Biochemist: The target is a DUF7674 domain-containing protein from Micrococcaceae.

Target sequence: MRDLIADHPHLRPSYDEHIKDNDGDLLPHLLIADICRWVVAEQDSQPLQILQLLSWLEVHFAGMSDTKDDVDNAIAVSFIEHLPLLSEPGADVVLLLGPQMKAQYEQFYS

Starting minibinder: MNILEFLEDIEIKLKERASKFEGEQVDIAVGAIERALNKLDSLKGVKLSEKKLRRVFEDQLKTIARIEEVIEKIEEESQ

Backbone model:
């Protein structure tokens, strides 16, 4: 998670607020859910930053496993599976997913 | 019953409902439910602000609704 902020400094205010609100604890499911909301909201205004972020998430997504750490579970349940349906506003970001994340998205909606 | 326990109960019942069937779509639905339960487990004992708790509730209800649609399709195809 700290590597994400180093690569995406525009998320640093949200990360710092998250850490402060949780008494210094990082809660991956909540942070990644906030990131998902940001991506959906800002995809038209910040396309390059969003492509870089999606690439980071793709590298760090190991696929579906019930025994994985909180980061992998959070990318699945709080990001990929929370993206808009193809019929909903904001679904264009789904077209930008890497192969593992797209497979997960399509499995959930197939 | 607090909000996280309420959500957990719903998600457990969805898992039981899906588990009455077999197949790839059942495995997909059960996997999604287990990831949602893992999220709730990670928050047990964590002090959450009212704002964050509301966001968890809203996000998990969205997840529940989407999984419920998958389960309904499984049930229709089993008739």
């Amino acid at each position: 998670m700290r590597d994400l902020i180093a690569d995406h400094p525009h998320l640093r205010p949200s990360y710092d607020e998250h850490i402060k609100d949780n008494d210094g604890d990082l809660l991956p499911h909540l942070l990644i859910a906030d990131i998902c909301r940001w991506v959906v909201a800002e995809q038209d205004s910040q396309p390059l930053q969003i492509l870089q972020l999606l690439s980071w998430l793709e590298v760090h997504f190991a696929g579906m496993s019930d025994t994985k750490d909180d980061v992998d579970n959070a990318i699945a349940v709080s990001f990929i599976e929370h993206l808009p349906l193809l019929s909903e506003p904001g679904a264009d970001v789904v077209l930008l997913l890497g192969p593992q994340m797209k497979a997960q998205y399509e499995q959930f909606y197939s | 019953m607090n909000i996280l326990e309420f959500l957990e109960d719903i998600e457990i019942k969805l898992k039981e409902r899906a588990s009455k069937f077999e197949g790839e779509q059942v495995d997909i639905a059960v996997g999604a439910i287990e990831r949602a339960l893992n999220k709730l487990d990670s928050l047990k004992g964590v002090k959450l602000s009212e704002k964050k708790l509301r966001r968890v509730f809203e996000d998990q209800l969205k997840t529940i609704a989407r999984i419920e649609e998958v389960i309904e399709k499984i049930e229709e195809e089993s008739q």

Structural biologist: Every structure and outcome here is a computed prediction, with no binding measured.

Biochemist: The first trial changes binder arginine 35 to histidine, serine 42 to leucine and lysine 62 to glutamine. Does predicted binding improve on the start?

Structural biologist: No, it declines sharply. On helix 2, Arg35 salt-bridged target Glu81 and Ser42 hydrogen-bonded to target His29; on helix 3, Lys62 bonded to the target's His82 backbone. The variant has no reliable placement, and any of these mutations could be responsible.

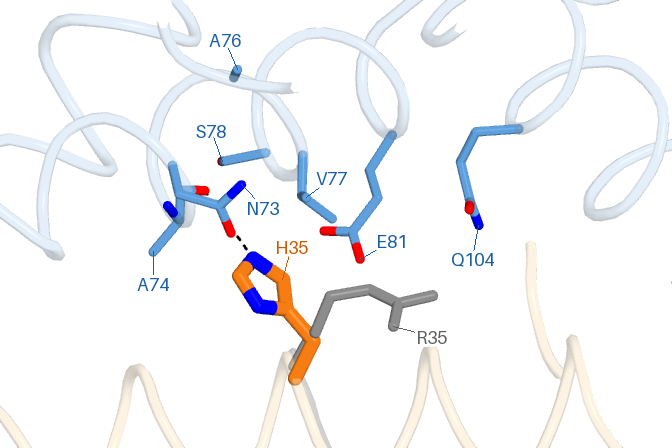
Arginine 35 to histidine near target Asn73, Val77 and Glu81, with the old side chain gray, the new orange and target residues blue. Dashes in these pictures mark polar contacts in a single prediction; the text goes by what most predictions agree on, which may be fewer bonds.

Biochemist: Is aspartate 59 to tyrosine worth pursuing?

Structural biologist: No, it is predicted to bind far worse. Asp59, on helix 3, paired with target Arg37 and lay against target His82. Tyrosine adds bulk and removes the charge, which may explain why no convincing complex forms.

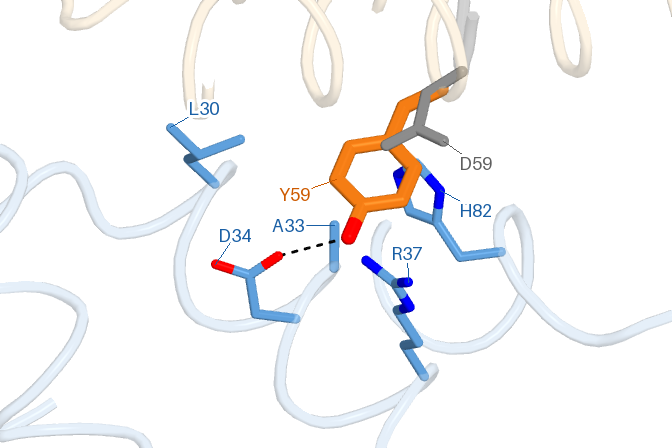
Aspartate 59 to tyrosine, with target Arg37 and His82.

Biochemist: Do alanine 32 to serine, glutamate 34 to aspartate and arginine 66 to lysine together outperform the running best?

Structural biologist: No, they underperform badly in the prediction, with no settled pose. Ala32 rested on target Phe108, while Glu34 had no steady partner. Arg66 reached target Glu88, Tyr109 and the backbone of Glu81 and Leu83, a network lysine might struggle to span.

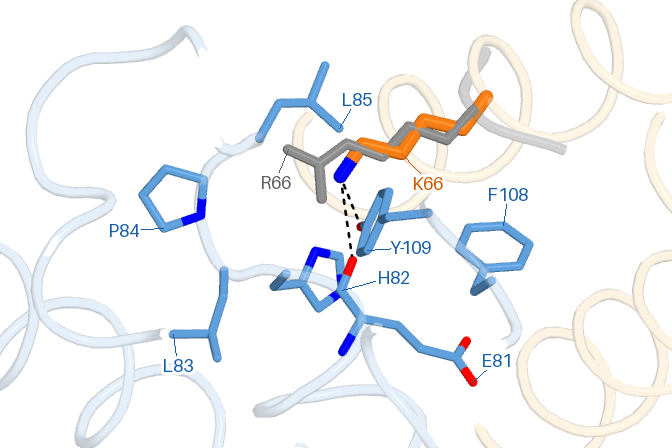
Arginine 66 to lysine, with target Glu81, Leu83 and Tyr109.

Biochemist: Suppose we introduce glutamate 34 to lysine, leucine 43 to arginine and valine 70 to isoleucine. What happens?

Structural biologist: Predicted binding weakens greatly, and the placement becomes uncertain. Leu43 sat against target Leu30, and Val70 grazed target Phe108. Putting charge against that leucine may be costly, though nothing isolates it.

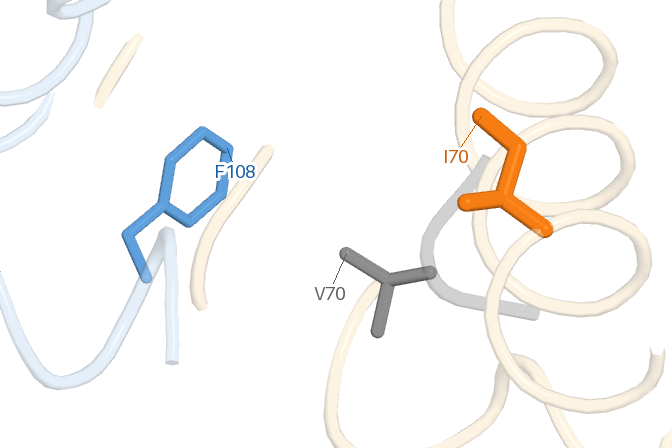
Valine 70 to isoleucine near target Phe108, overlaid on the earlier pose.

Biochemist: Does binding improve with arginine 35 to tyrosine, alanine 36 to valine and arginine 55 to glutamine?

Structural biologist: No, the model shows a steep decline and no dependable pose. Ala36 only brushed target Val77, but the arginines salt-bridged target Glu81 and Asp34, which neutral replacements cannot do.

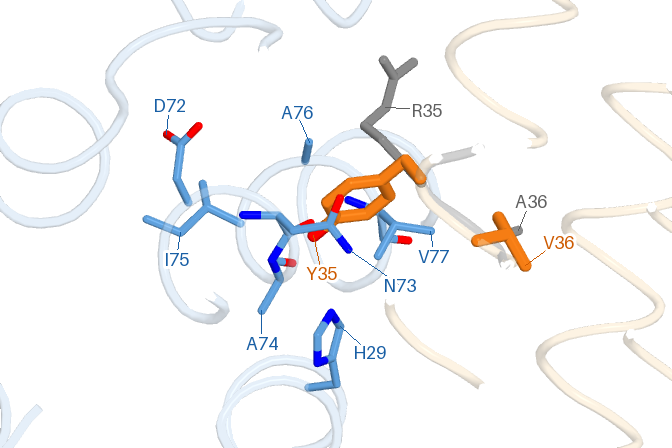
Arginine 35 to tyrosine and alanine 36 to valine near target Asn73 and Val77, overlaid on the earlier pose.

Biochemist: Are isoleucine 28 to methionine, asparagine 38 to aspartate and isoleucine 67 to glutamate worth pursuing together?

Structural biologist: No, expected binding is much worse, without a clear docking position. Ile28 leaned on target Gln107; Asn38 and Ile67 skimmed target Asn73 and Phe108, respectively. Added negative charge may suit this acidic target poorly.

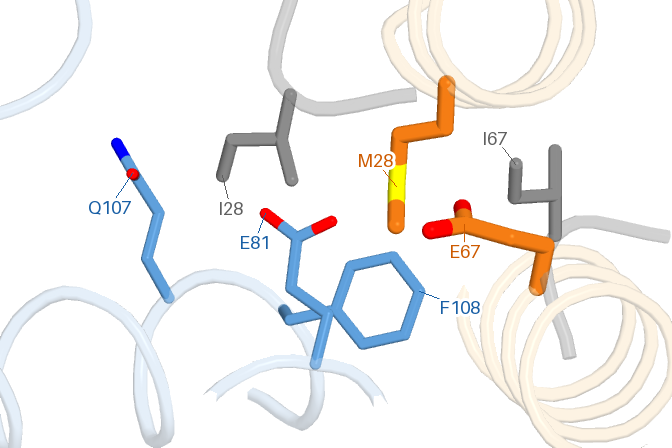
Isoleucine 28 to methionine and isoleucine 67 to glutamate near target Gln107 and Phe108, overlaid on the earlier pose.

Biochemist: Does combining alanine 36 to phenylalanine, valine 46 to alanine and arginine 55 to lysine beat the running best?

Structural biologist: No, it is predicted to fall far short, and cannot be placed reliably. Phenylalanine might crowd target Val77, alanine shortens the loop residue that met target Leu27, and lysine could pair differently with target Asp34.

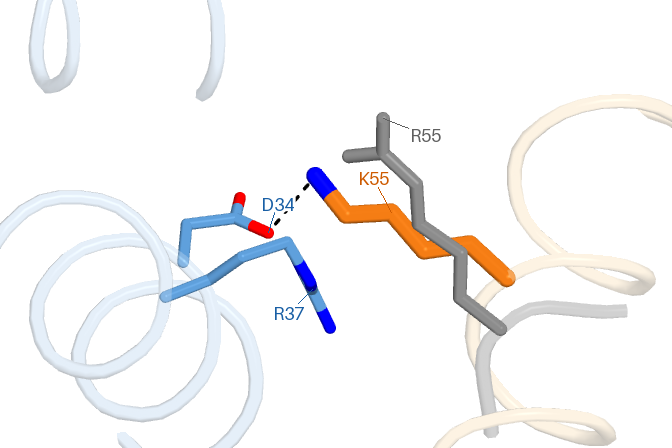
Arginine 55 to lysine, with target Asp34 and Arg37.

Biochemist: What would glutamate 34 to phenylalanine, serine 42 to alanine and arginine 66 to leucine do?

Structural biologist: They would probably weaken binding greatly; the modelled pose is unreliable. Alanine lacks the hydroxyl that bonded to target His29, and leucine cannot reproduce Arg66's polar network. Either loss could matter, as could the new ring.

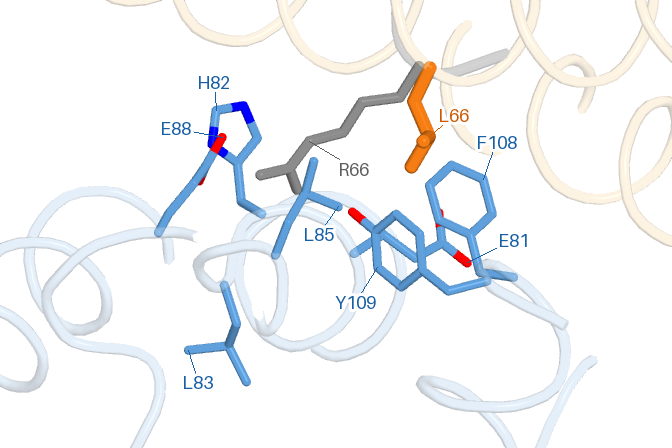
Arginine 66 to leucine near target Glu81, Glu88 and Tyr109, overlaid on the earlier pose.

Biochemist: Compared with the running best, does valine 70 to methionine improve binding?

Structural biologist: Yes, predicted binding improves, and the mutation is kept. On helix 3, Val70 grazed target Phe108; the longer Met70 lightly touches target Gln107 too. Meanwhile, binder Lys62 and Arg66 lose hydrogen bonds to the target's backbone, so the contacts don't readily explain the gain.

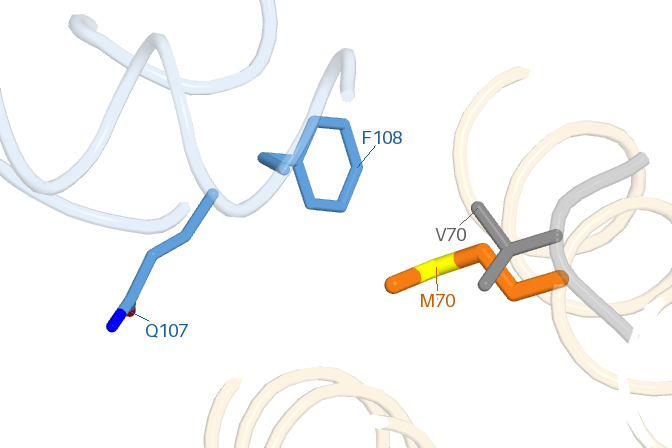
Valine 70 to methionine, with target Gln107 and Phe108.

Biochemist: Is leucine 43 to tyrosine worth pursuing?

Structural biologist: No, computed binding is far worse. Tyr43 keeps the contact with target Leu30 and adds target Leu27, but binder Ser42 and Thr63 lose their hydrogen bonds to target His29 and His82. The larger ring may shift the helices out of position.

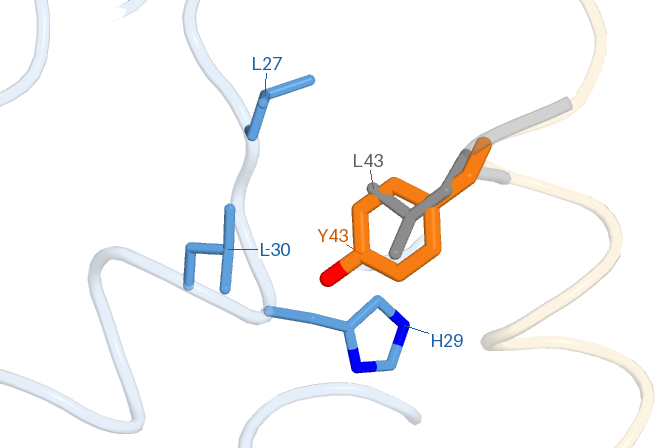
Leucine 43 to tyrosine, with target Leu27, His29 and Leu30.

Biochemist: Do isoleucine 33 to valine, asparagine 38 to tyrosine and lysine 52 to alanine outperform the running best?

Structural biologist: Yes, they do in the prediction, and all are carried forward. Where Asn38 made glancing contact, Tyr38 lies against target His29, Asp69, Asp70 and Asn73 and hydrogen-bonds to Asp70. Ala52 gives up a salt bridge to target Asp34, while binder Lys51 now pairs with target Glu17 and Asp21. Position 33 still has no steady partner. The tyrosine is a plausible contributor, but the credit can't be separated.

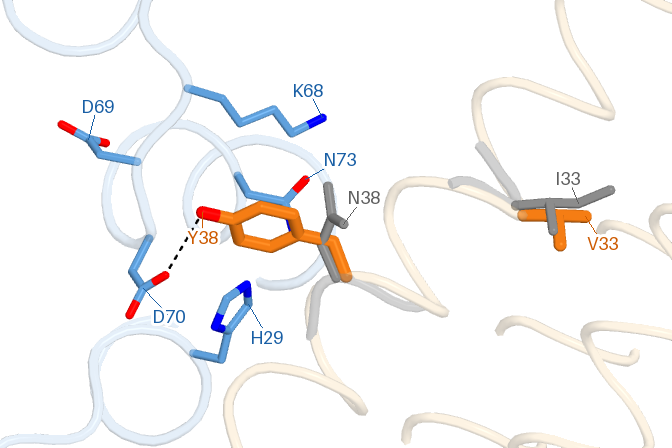
Asparagine 38 to tyrosine and isoleucine 33 to valine, with target His29, Asp70 and Asn73.

Biochemist: Suppose we make lysine 47 to histidine, valine 56 to methionine and aspartate 59 to glutamate. What follows?

Structural biologist: Modelled binding weakens drastically, leaving no trustworthy pose. Lys47 had no steady partner, and Val56 met target Leu30. Glutamate keeps Asp59's charge, but may be too long for the same pairing with target Arg37.

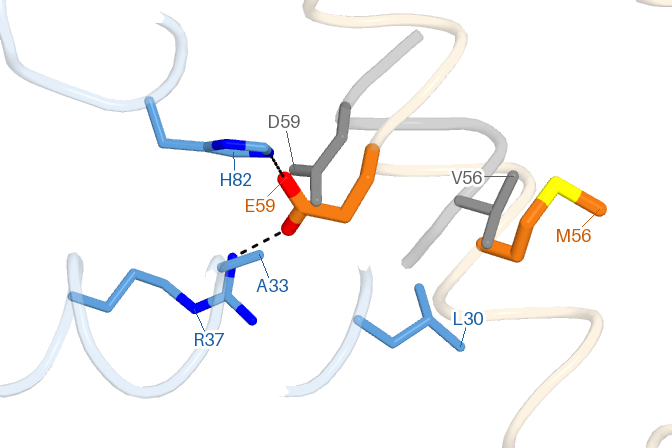
Aspartate 59 to glutamate and valine 56 to methionine, with target Leu30, Arg37 and His82.

Biochemist: Does aspartate 59 to tryptophan improve binding?

Structural biologist: No, predicted binding drops steeply, with no stable placement. Like tyrosine, tryptophan cannot salt-bridge target Arg37. The results at this position suggest that the space beside target His82 suits a short acid.

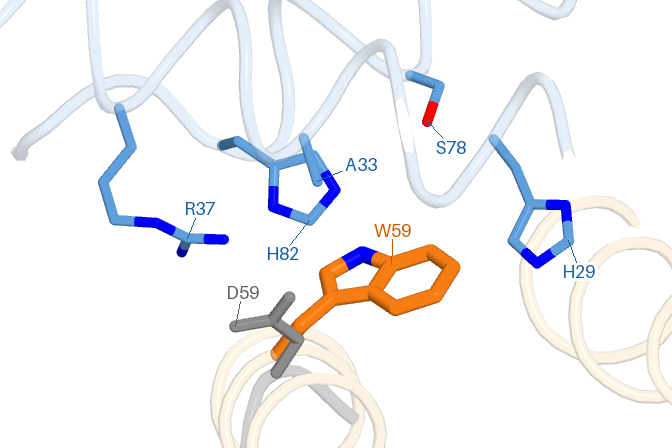
Aspartate 59 to tryptophan, with target Arg37 and His82.

Biochemist: Is lysine 47 to tyrosine worth pursuing?

Structural biologist: No, it is expected to bind far worse, and its pose is uncertain. This loop lysine had no steady target contact, so contacts don't explain it. Its charge might help near an acidic surface.

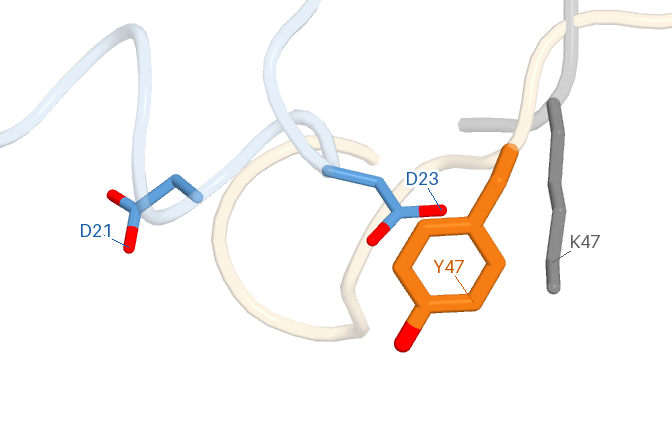
Lysine 47 to tyrosine, with target Asp21 and Asp23.

Biochemist: Does serine 49 to glutamine outperform the running best?

Structural biologist: No, it badly underperforms in the model, with no clear pose. Ser49 only brushed target Asp21, which explains little. It sits just before helix 3, so it may cap that helix, something glutamine does poorly.

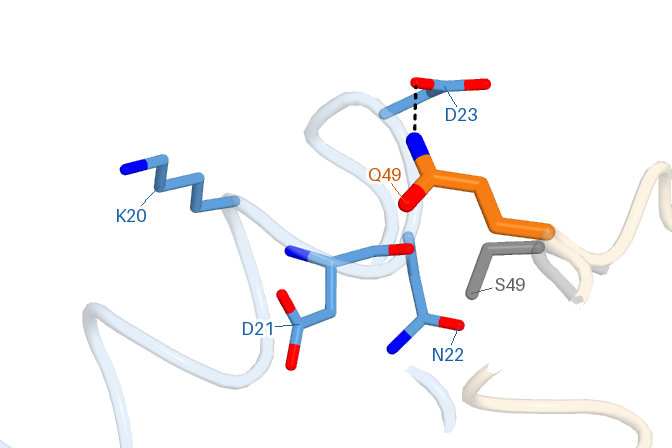
Serine 49 to glutamine, with target Asp21 and Asn22.

Biochemist: What happens with serine 42 to aspartate, leucine 48 to phenylalanine and arginine 55 to lysine?

Structural biologist: Predicted binding weakens severely, and the docking is unresolved. Ser42 bonded to target His29, Leu48 skimmed target Asn22, Leu27 and Leu30, and Arg55 paired with target Asp34. New charge, extra bulk or a shorter base could each disturb that fit.

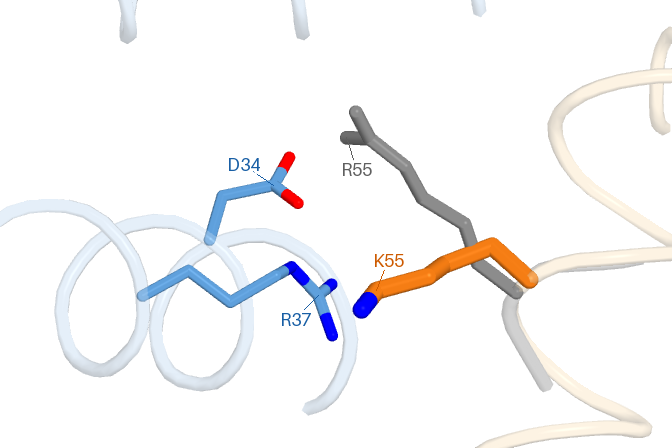
Arginine 55 to lysine near target Asp34 and Arg37, overlaid on the earlier pose.

Biochemist: Does valine 56 to tyrosine improve on the running best?

Structural biologist: No, predicted binding is on a par, so valine stays. Either side chain rests on target Leu30, suggesting room for a ring. Binder Lys39 gains a hydrogen bond to target Ser78, and binder Arg55 settles against target Arg37, without net benefit.

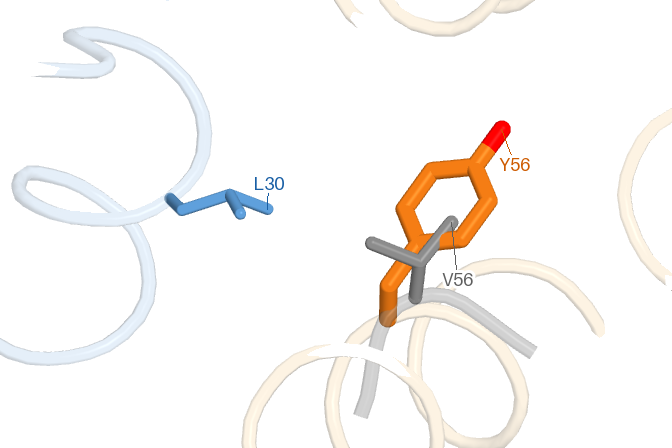
Valine 56 to tyrosine, with target Leu30.

Biochemist: Which design is best overall?

Structural biologist: The one with Val33, Tyr38, Ala52 and Met70. It is predicted to bind far better than the start, with a confidently modelled interface.

Its sequence: MNILEFLEDIEIKLKERASKFEGEQVDIAVGAVERALYKLDSLKGVKLSEKALRRVFEDQLKTIARIEEMIEKIEEESQ

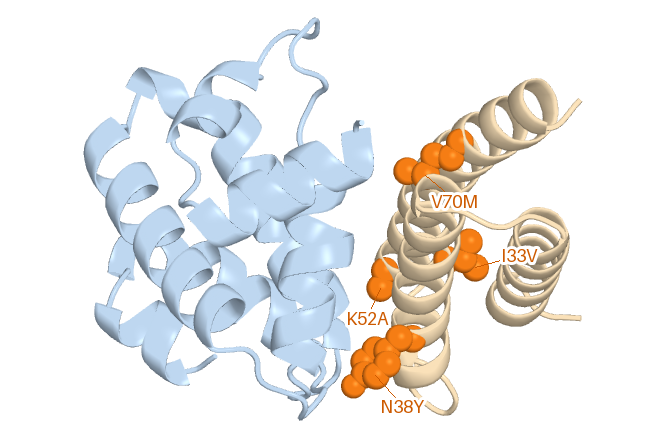
The final complex, target pale blue and binder pale orange, with side chains that differ from the start as orange spheres.

Biochemist: What does this target want from a binder?

Structural biologist: The predictions favor charge pairing: above all binder Asp59 facing target Arg37, along with binder Arg35, Lys51 and Arg55 facing target Glu81, Glu17/Asp21 and Asp34, respectively. Binder Tyr38, Ser42 and Thr63 supply hydroxyls to target Asp70, His29 and His82.

They also favor nonpolar binder residues at 43, 46 and 56 over target Leu27 and Leu30. At the other end, binder Ile28 meets target Gln107, while binder Ala32, Met70 and the long Arg66 surround target Phe108. Many of these positions changed only in groups or not at all, so their individual importance is uncertain.

The predictions argue against aromatic rings at binder position 59, tyrosine at 43 or 47, and glutamine at 49: even loop residues with little target contact can be costly to replace.